The binder covered a patch of the DNA mismatch repair protein MutS, from Gammaproteobacteria, made up of one face of a helix, a neighbouring strand and the adjoining loops. It was a 121-residue nanobody, with residues numbered sequentially along each chain rather than by an antibody scheme. All structures and outcomes described here were computed, not measured.

Target sequence: MEDEQQALEDMFSDEYIPLDLQPGDVLSYMRPGVQHRVFNKLKRGEYRVAAELDLHGLNAKQARVYLAEFLVTIYPLRGECVRIIHGKGNRSDHRGPVLKIKINNWLRQHDRVQAFHSARQIDGGTGAVYVLLKR

Starting binder sequence: QVQLQESGGGLVQAGGSLRLSCAASRSTLSFFDMNWYRQPPGMQRELVATITHDGSTNYADSVKGRFTISRDRARNTVYLQMNSLKPEDTGVYYCNAGGRNSILRLTGDYWGQGTQVTVSS

This is the structural model for those sequences.
């Protein structure tokens, strides 16, 4: 009974993640209704970063809890974003960039997430994302 | 929005004990470093104890061996057990969720409203 409930939750979270995401790939997401002008500003790092969360090196279970808590806790006032550091598997990791893959999926499904894009190189590059949150 | 609520303060005789509690009303506290501060009468607020998000603890020299900070993650509550209380422990005790640590960077901290502790001689 608990195993069946857990399997349904796991199926929701993990089985739909694209497995071909590479460490250097750009993450890019724009919810319908977000203007290209807004998305381009986010991509260029031109929104003020109100908060940061560094999840690199954490296991997926811990990272999911911390990300969920972070998104509940942060209430940007206007035109603000957050930066999430997830890493890209810098060493030879034959399992791929597990957190990068999972964070891409989790953020796309979260109601408060309007858009996200991999950070500029100075802000972590393809190991981090700028995330624009709904007020 | 994290809202912190302290409880457990009061009047106690020197040598006595009190246990302070700090609970969040709207959020888990799992990634925060949690702190207790106190403000003695006429003095600046000072750090008393810390428990980091990964469980390490640290104490001000003035309270080492007498005070113990702990965290109950299931109840989303942080405690300060205060033993062998002295008149100089008198003050308003504040719970604080630190906005900066190894995994977290916010623009500011979250503070409770404080609870009065009075130790009579």
């Amino acid at each position: 009974m608990e195993d069946e409930q857990q399997a349904l939750e796991d199926m929701f979270s993990d089985e739909y993640i694209p497995l071909d995401l590479q460490p250097g790939d750009v993450l890019s997401y724009m919810r319908p209704g977000v203007q290209h002008r807004v998305f381009n500003k986010l991509k260029r790092g031109e929104y003020r970063v109100a908060a940061e969360l560094d999840l690199h090196g954490l296991n997926a279970k811990q990272a999911r809890v911390y990300l969920a808590e972070f998104l509940v806790t942060i209430y940007p006032l206007r035109g603000e974003c957050v930066r999430i550091i997830h890493g890209k598997g810098n060493r030879s990791d034959h399992r791929g960039p597990v957190l990068k893959i999972k964070i891409n999926n989790w953020l796309r499904q979260h109601d408060r997430v309007q858009a996200f894009h991999s950070a500029r190189q100075i802000d972590g590059g393809t190991g981090a994302v700028y995330v624009l949150l709904k007020r | 929005q994290v809202q912190l609520q302290e409880s457990g303060g009061g009047l106690v005789q020197a040598g006595g004990s009190l246990r302070l509690s700090c609970a969040a009303s709207r959020s888990t506290l799992s990634f925060f470093d949690m702190n207790w501060y106190r403000q003695p009468p006429g003095m600046q607020r000072e750090l008393v104890a810390t428990i980091t998000h990964d469980g390490s603890t640290n104490y001000a020299d003035s309270v080492k061996g007498r005070f113990t900070i702990s965290r109950d993650r299931a109840r989303n509550t942080v405690y300060l057990q205060m033993n062998s209380l002295k008149p100089e422990d008198t003050g308003v005790y504040y719970c604080n969720a630190g906005g900066r640590n190894s995994i977290l960077r916010l623009t500011g901290d979250y503070w409770g409203q404080g609870t009065q502790v009075t130790v009579s001689s």

In the starting model, binder CDR1 lay against the target helix around Y66, E69 and F70. CDR3 paired its backbone with target strand residues E52 and D54 and placed hydrophobic side chains against strand, helix and loop. Each design was built on, and compared with, the best one so far, called the reference. All mutations were in the binder.

F31I, in CDR1, was expected to improve binding. Isoleucine met the same target residues as phenylalanine, Y66, E69 and F70, while binder F32 gained contact with target T73 and binder I103 with target L53. The more compact side chain may have let both loops settle closer. This design became the reference.

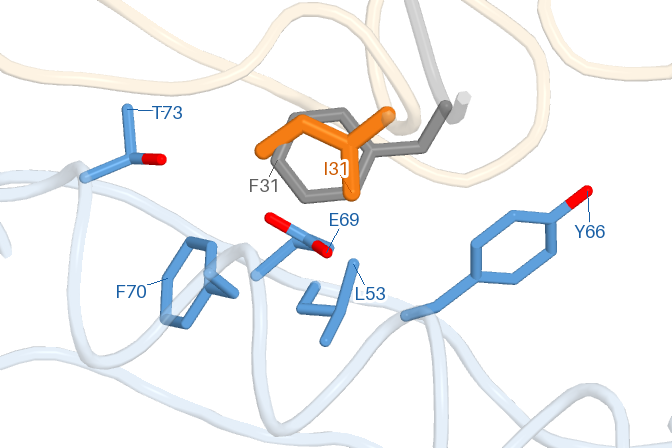
F31I with target L53, Y66, E69, F70 and T73, showing the old side chain in gray, the new one in orange and target residues in blue. These views use one predicted model apiece and draw its polar contacts as dashes; the text goes by what most predictions agree on, which may be fewer bonds.

After S30F, in CDR1, predicted affinity remained about that of the reference. Serine had only grazed target Y66 and E69, whereas the ring reached Q5, L8, V65 and Y66. The backbone at binder positions 30 and 31 also hydrogen-bonded to target E69. These added contacts brought no clear benefit, and serine was kept.

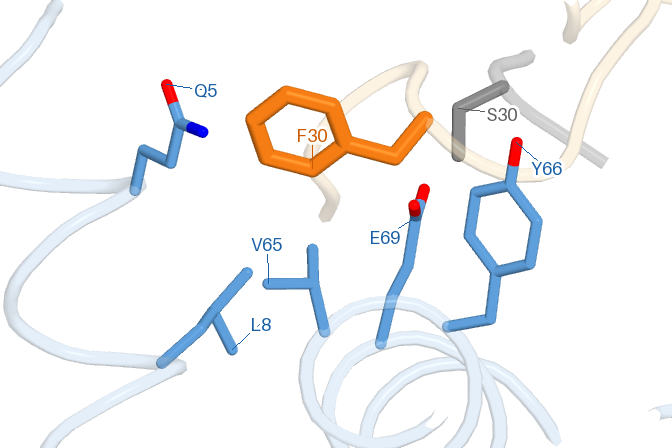
S30F with target Q5, L8, V65, Y66 and E69.

The double mutant F32Y/L104D showed greatly diminished predicted binding. Binder F32 (CDR1) had rested against target T73, and L104 (CDR3) against target F70, but the mutant could not be placed reliably on the target. A carboxylate beside an aromatic ring is plausibly costly, although the two mutations were not separated. Neither was kept.

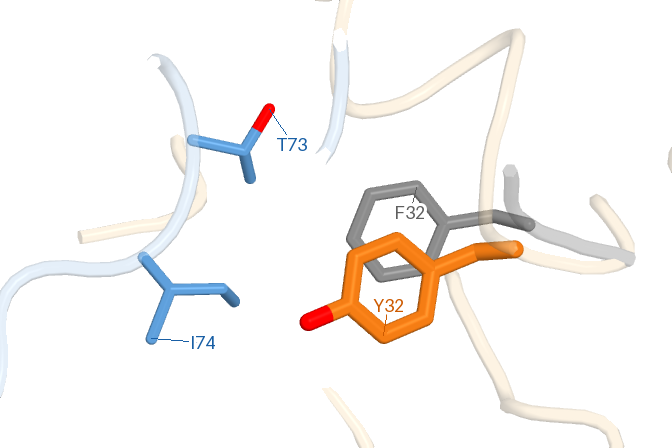
F32Y laid onto the earlier design's pose, with target T73 and I74.

With L29I and F32Y introduced in CDR1, modelled affinity fell sharply. Binder position 29, which lacked a consistent contact in this reference, gained a backbone hydrogen bond to target E69, and tyrosine still touched T73. The contacts did not explain the loss. F32Y was common to this design and the previous one, casting suspicion on the added hydroxyl without isolating it. The pair was discarded.

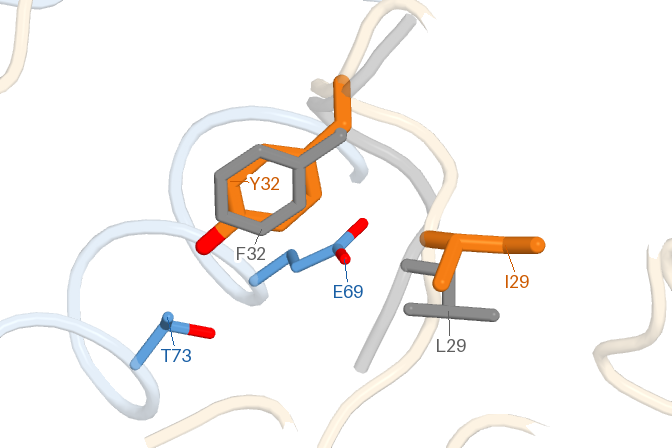
L29I and F32Y with target E69 and T73.

The binder with S30N was predicted to be comparable to the reference. Asparagine replaced the glancing contact of serine with closer packing against target Y66 and E69 and hydrogen bonds to E69, which the backbone of binder I31 also engaged. Position 30 thus appeared to tolerate both polar and aromatic side chains. The reference was unchanged.

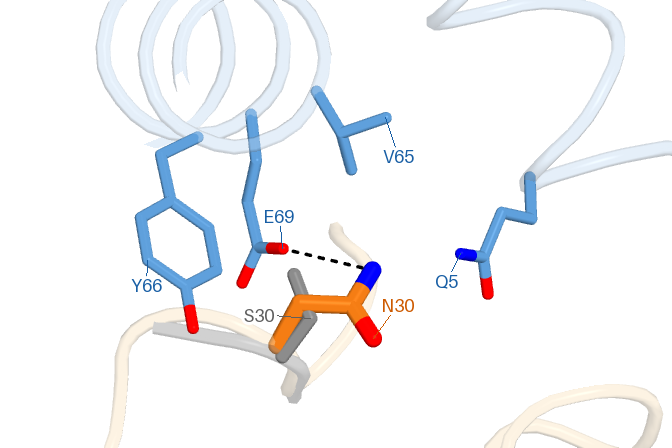
S30N with target Q5, V65, Y66 and E69, the old binder laid onto the new pose.

D54E, in binder CDR2, was expected to strengthen binding. Neither aspartate nor the longer glutamate made a persistent contact with the target, so any effect was presumably indirect, perhaps through loop conformation. The mutation joined F31I in the reference.

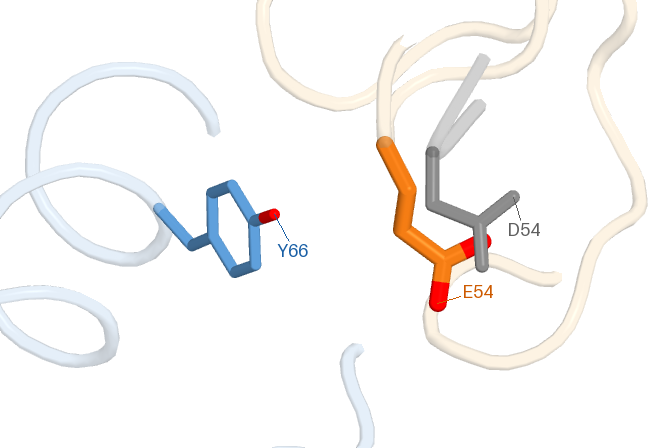
Binder mutation D54E with target Y66.

For T28Y with L29Y, in CDR1, predicted affinity dropped below that of the reference. Both original residues had hydrogen-bonded to target E69 through the backbone, with T28 adding a further bond. Y28 merely lay against E69, and Y29 hardly reached it. Trading hydrogen bonds to a carboxylate for bulky rings probably explained the decline, and neither mutation was retained.

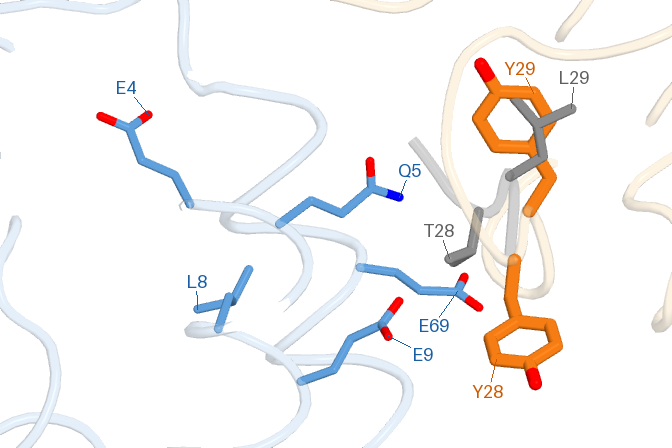
T28Y and L29Y with target E4, Q5, L8, E9 and E69.

In the I31V/T107A mutant, computed binding was much reduced. Valine, one carbon shorter than isoleucine, preserved the contacts with target Y66 and E69 but no longer reached F70. In CDR3, A107 formed a backbone hydrogen bond with target A50, which threonine had only brushed. Lost hydrophobic contact with F70 was a plausible cause, though T107A could not be excluded. Both were dropped.

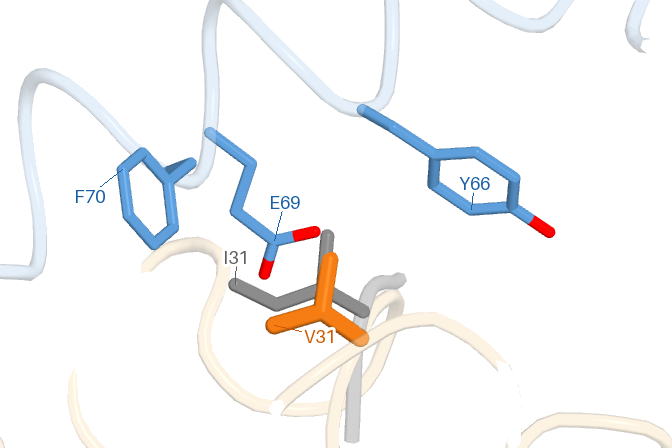
I31V with target Y66, E69 and F70.

With I31P introduced, predicted affinity fell steeply. Proline touched only target E69, giving up Y66, F70 and the backbone hydrogen bond, as would be expected of a short, cyclic residue with no amide hydrogen. Binder L106 also lost target I74, while I103 gained packing against target D54. Isoleucine was retained.

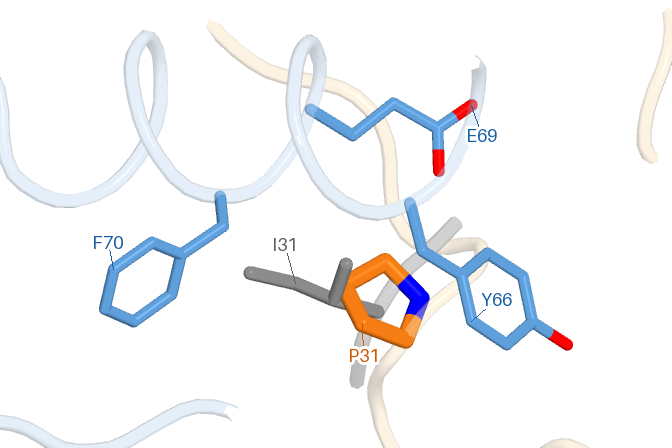
I31P with target Y66, E69 and F70.

The binder carrying L29Q and T107S was a stronger predicted hit than the reference. Q29 kept the backbone hydrogen bond to target E69, and S107 lightly touched R48 as well as A50. The larger changes lay elsewhere in CDR1: binder R26 met target T73, and S27 contacted E69 and made a backbone hydrogen bond with T73. The start of the loop seemed better seated on the helix, although neither mutation could be credited alone. Both entered the reference.

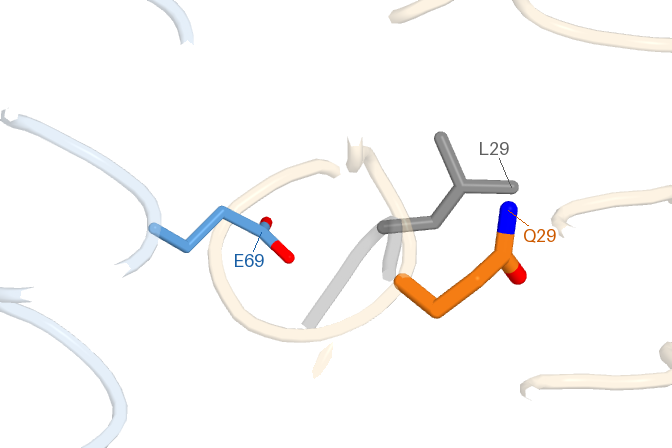
L29Q with target E69.

S30G with I103K was expected to weaken binding considerably. Glycine kept the backbone hydrogen bond to target E69 but lost the packing that serine made against Y66 and E69 in this reference. In CDR3, lysine preserved the backbone pairing with target D54 and the Y66 contact, and also reached L58. A more flexible CDR1, or a charge among hydrophobic neighbours, could have been responsible. The pair was not carried forward.

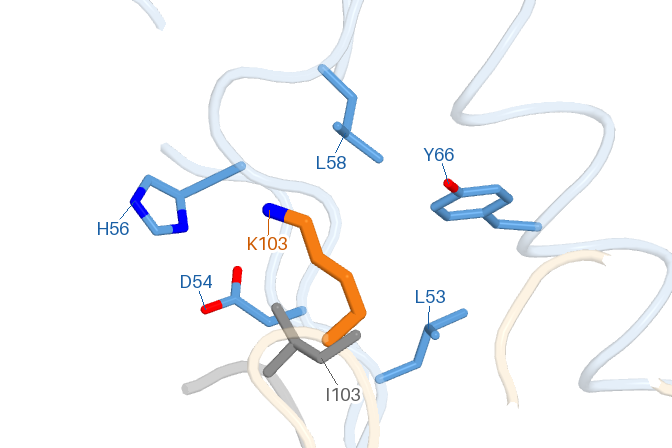
I103K with target L53, D54, H56, L58 and Y66.

After the reversion I31F, predicted affinity was far below that of the reference. Phenylalanine kept the contacts of isoleucine and added target T73, and binder T28 came against target E69. However, binder R26 lost T73, and S27 lost its packing and hydrogen bond with E69. The larger ring apparently displaced the start of CDR1, consistent with the earlier preference for isoleucine, which was kept.

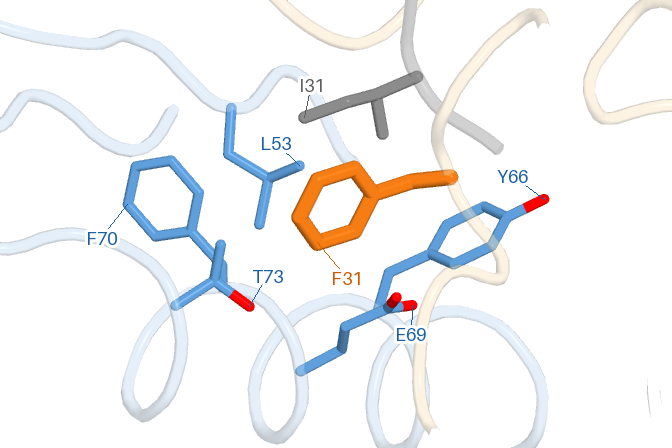
I31F with target L53, Y66, E69, F70 and T73.

The R26P/L106V mutant preserved predicted binding at about the same level. Proline in CDR1 kept target T73 but not Y75, and valine in CDR3 kept target I74 but not A51. Binder S27 also lost its packing against E69 and its backbone bond to T73. These contacts appeared dispensable, at least in this combination, and the reference stood.

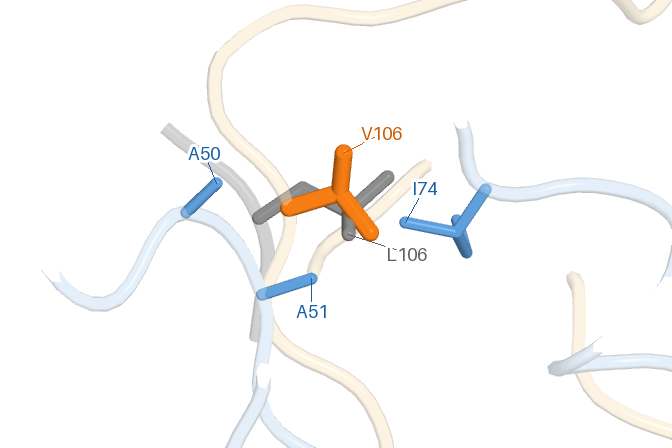
L106V with target A50, A51 and I74.

With I103V and L104H introduced in CDR3, modelled affinity fell markedly. Binder I103 had paired with the backbone of target D54 and touched Y66, and L104 had covered F70. Neither replacement held a contact, and the binder moved to a different position. As in the design containing L104D, a polar residue at 104 accompanied loss of the original binding mode, but again a second mutation was present. Both were discarded.

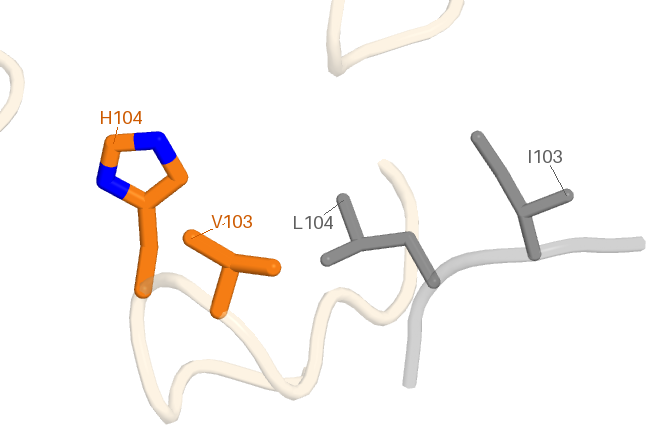
I103V and L104H, the old binder laid onto the new pose, with no target residue close enough to be drawn.

The binder with H53F, in CDR2, was predicted to bind about as well as the reference. Both rings lay against target Y66, suggesting that this contact did not depend on the polar nitrogens of histidine. The mutation was not adopted.

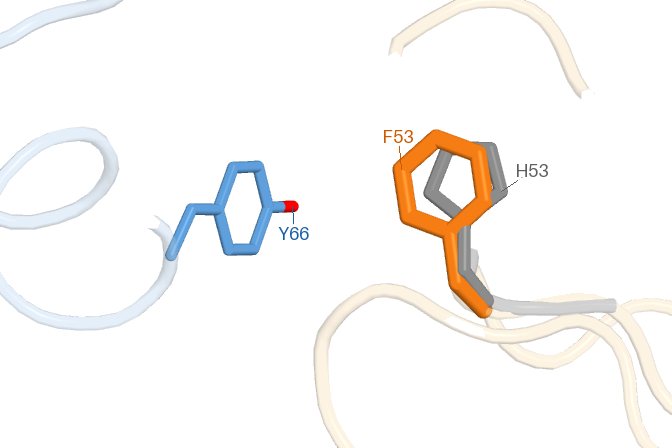
H53F with target Y66, the old binder laid onto the new pose.

F32Q was expected to weaken binding greatly. Glutamine failed to maintain the contact of phenylalanine with target T73, binder R26 also lost T73, and S27 lost E69. A new backbone hydrogen bond between binder S107 and target A50 did not compensate. Together with the designs containing F32Y, this suggested that a nonpolar ring at 32 helped hold CDR1 against the helix. Phenylalanine was kept.

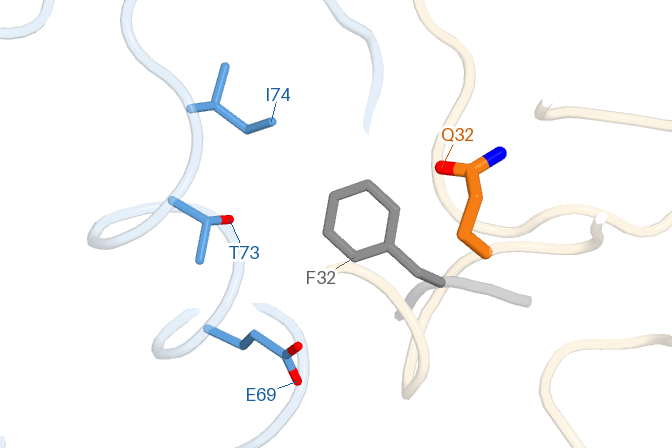
F32Q with target E69, T73 and I74.

For S27H with S102P, predicted affinity was greatly diminished. Binder S27 (CDR1) had hydrogen-bonded to target E69 and T73, while S102 (CDR3) had only skimmed target D54. No dependable binding arrangement emerged for the mutant. Histidine may have crowded the helix, or proline may have distorted the backbone just before the strand pairing. The reference remained as it was.

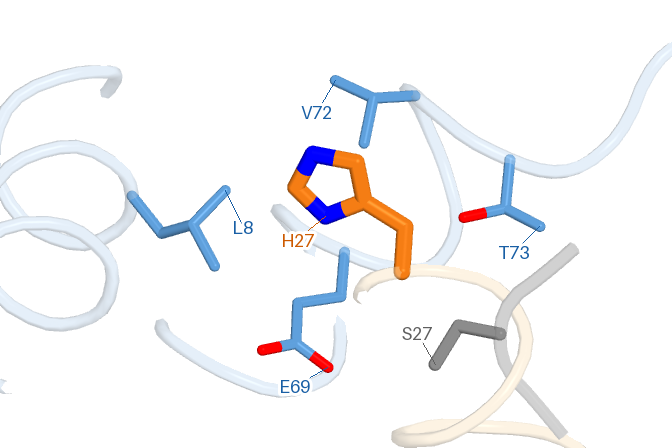
S27H with target L8, E69, V72 and T73.

Mutant I31P, now made in the background containing L29Q and T107S, showed far weaker computed binding. Proline again touched only target E69, losing Y66, F70 and the backbone hydrogen bond, and binder Q29 lost its own backbone bond to E69. Proline therefore seemed to disturb the neighbouring loop as well as its own site, and it was not kept.

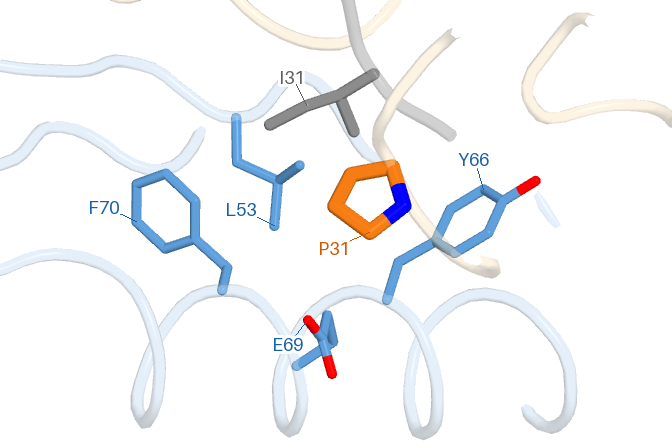
I31P with target L53, Y66, E69 and F70.

The best design overall carried L29Q, F31I, D54E and T107S. It was predicted to bind far better than the starting nanobody, and its interface was modelled with confidence.

Final binder sequence: QVQLQESGGGLVQAGGSLRLSCAASRSTQSIFDMNWYRQPPGMQRELVATITHEGSTNYADSVKGRFTISRDRARNTVYLQMNSLKPEDTGVYYCNAGGRNSILRLSGDYWGQGTQVTVSS

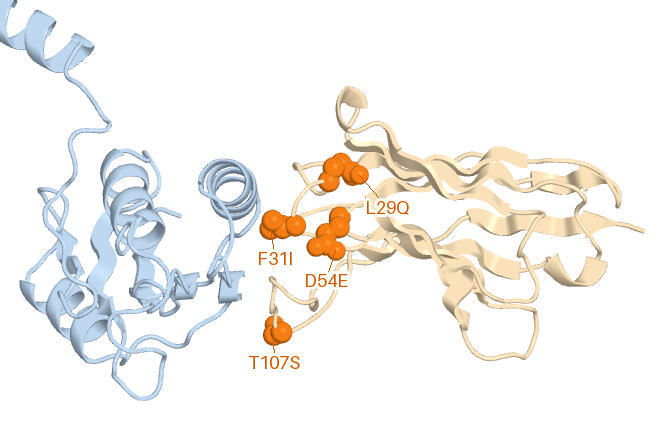
The final complex, with the target in pale blue, the binder in pale orange and side chains that differ from the start as orange spheres.

Overall, the predictions favored a binder that surrounded target E69 with hydrogen bonds, from S27 and the backbone of residues 29 to 31, and covered the adjacent helix face with hydrophobic side chains of suitable size. Binder position 31, against target Y66 and F70, was best filled by isoleucine: phenylalanine and proline were disfavored, as was valine in a double mutant. Position 32, against target T73, favored phenylalanine over glutamine and probably over tyrosine.

In CDR3, the favored designs retained backbone pairing with target E52 and D54, a salt bridge from binder R105 to E52 that was never varied, and aliphatic residues at 103, 104 and 106 against target Y66, F70 and I74, respectively. Binder E54 and the Q29/S107 pair were also preferred, apparently for indirect reasons, while positions 26, 30, 53 and 106 tolerated some change. On evidence from double mutants only, the predictions argued against charged or polar residues at 103 and 104, tyrosines at 28 and 29 together, and histidine at 27 combined with proline at 102. Additional contacts did not by themselves raise predicted affinity, and a close fit that kept both loops seated appeared to matter more.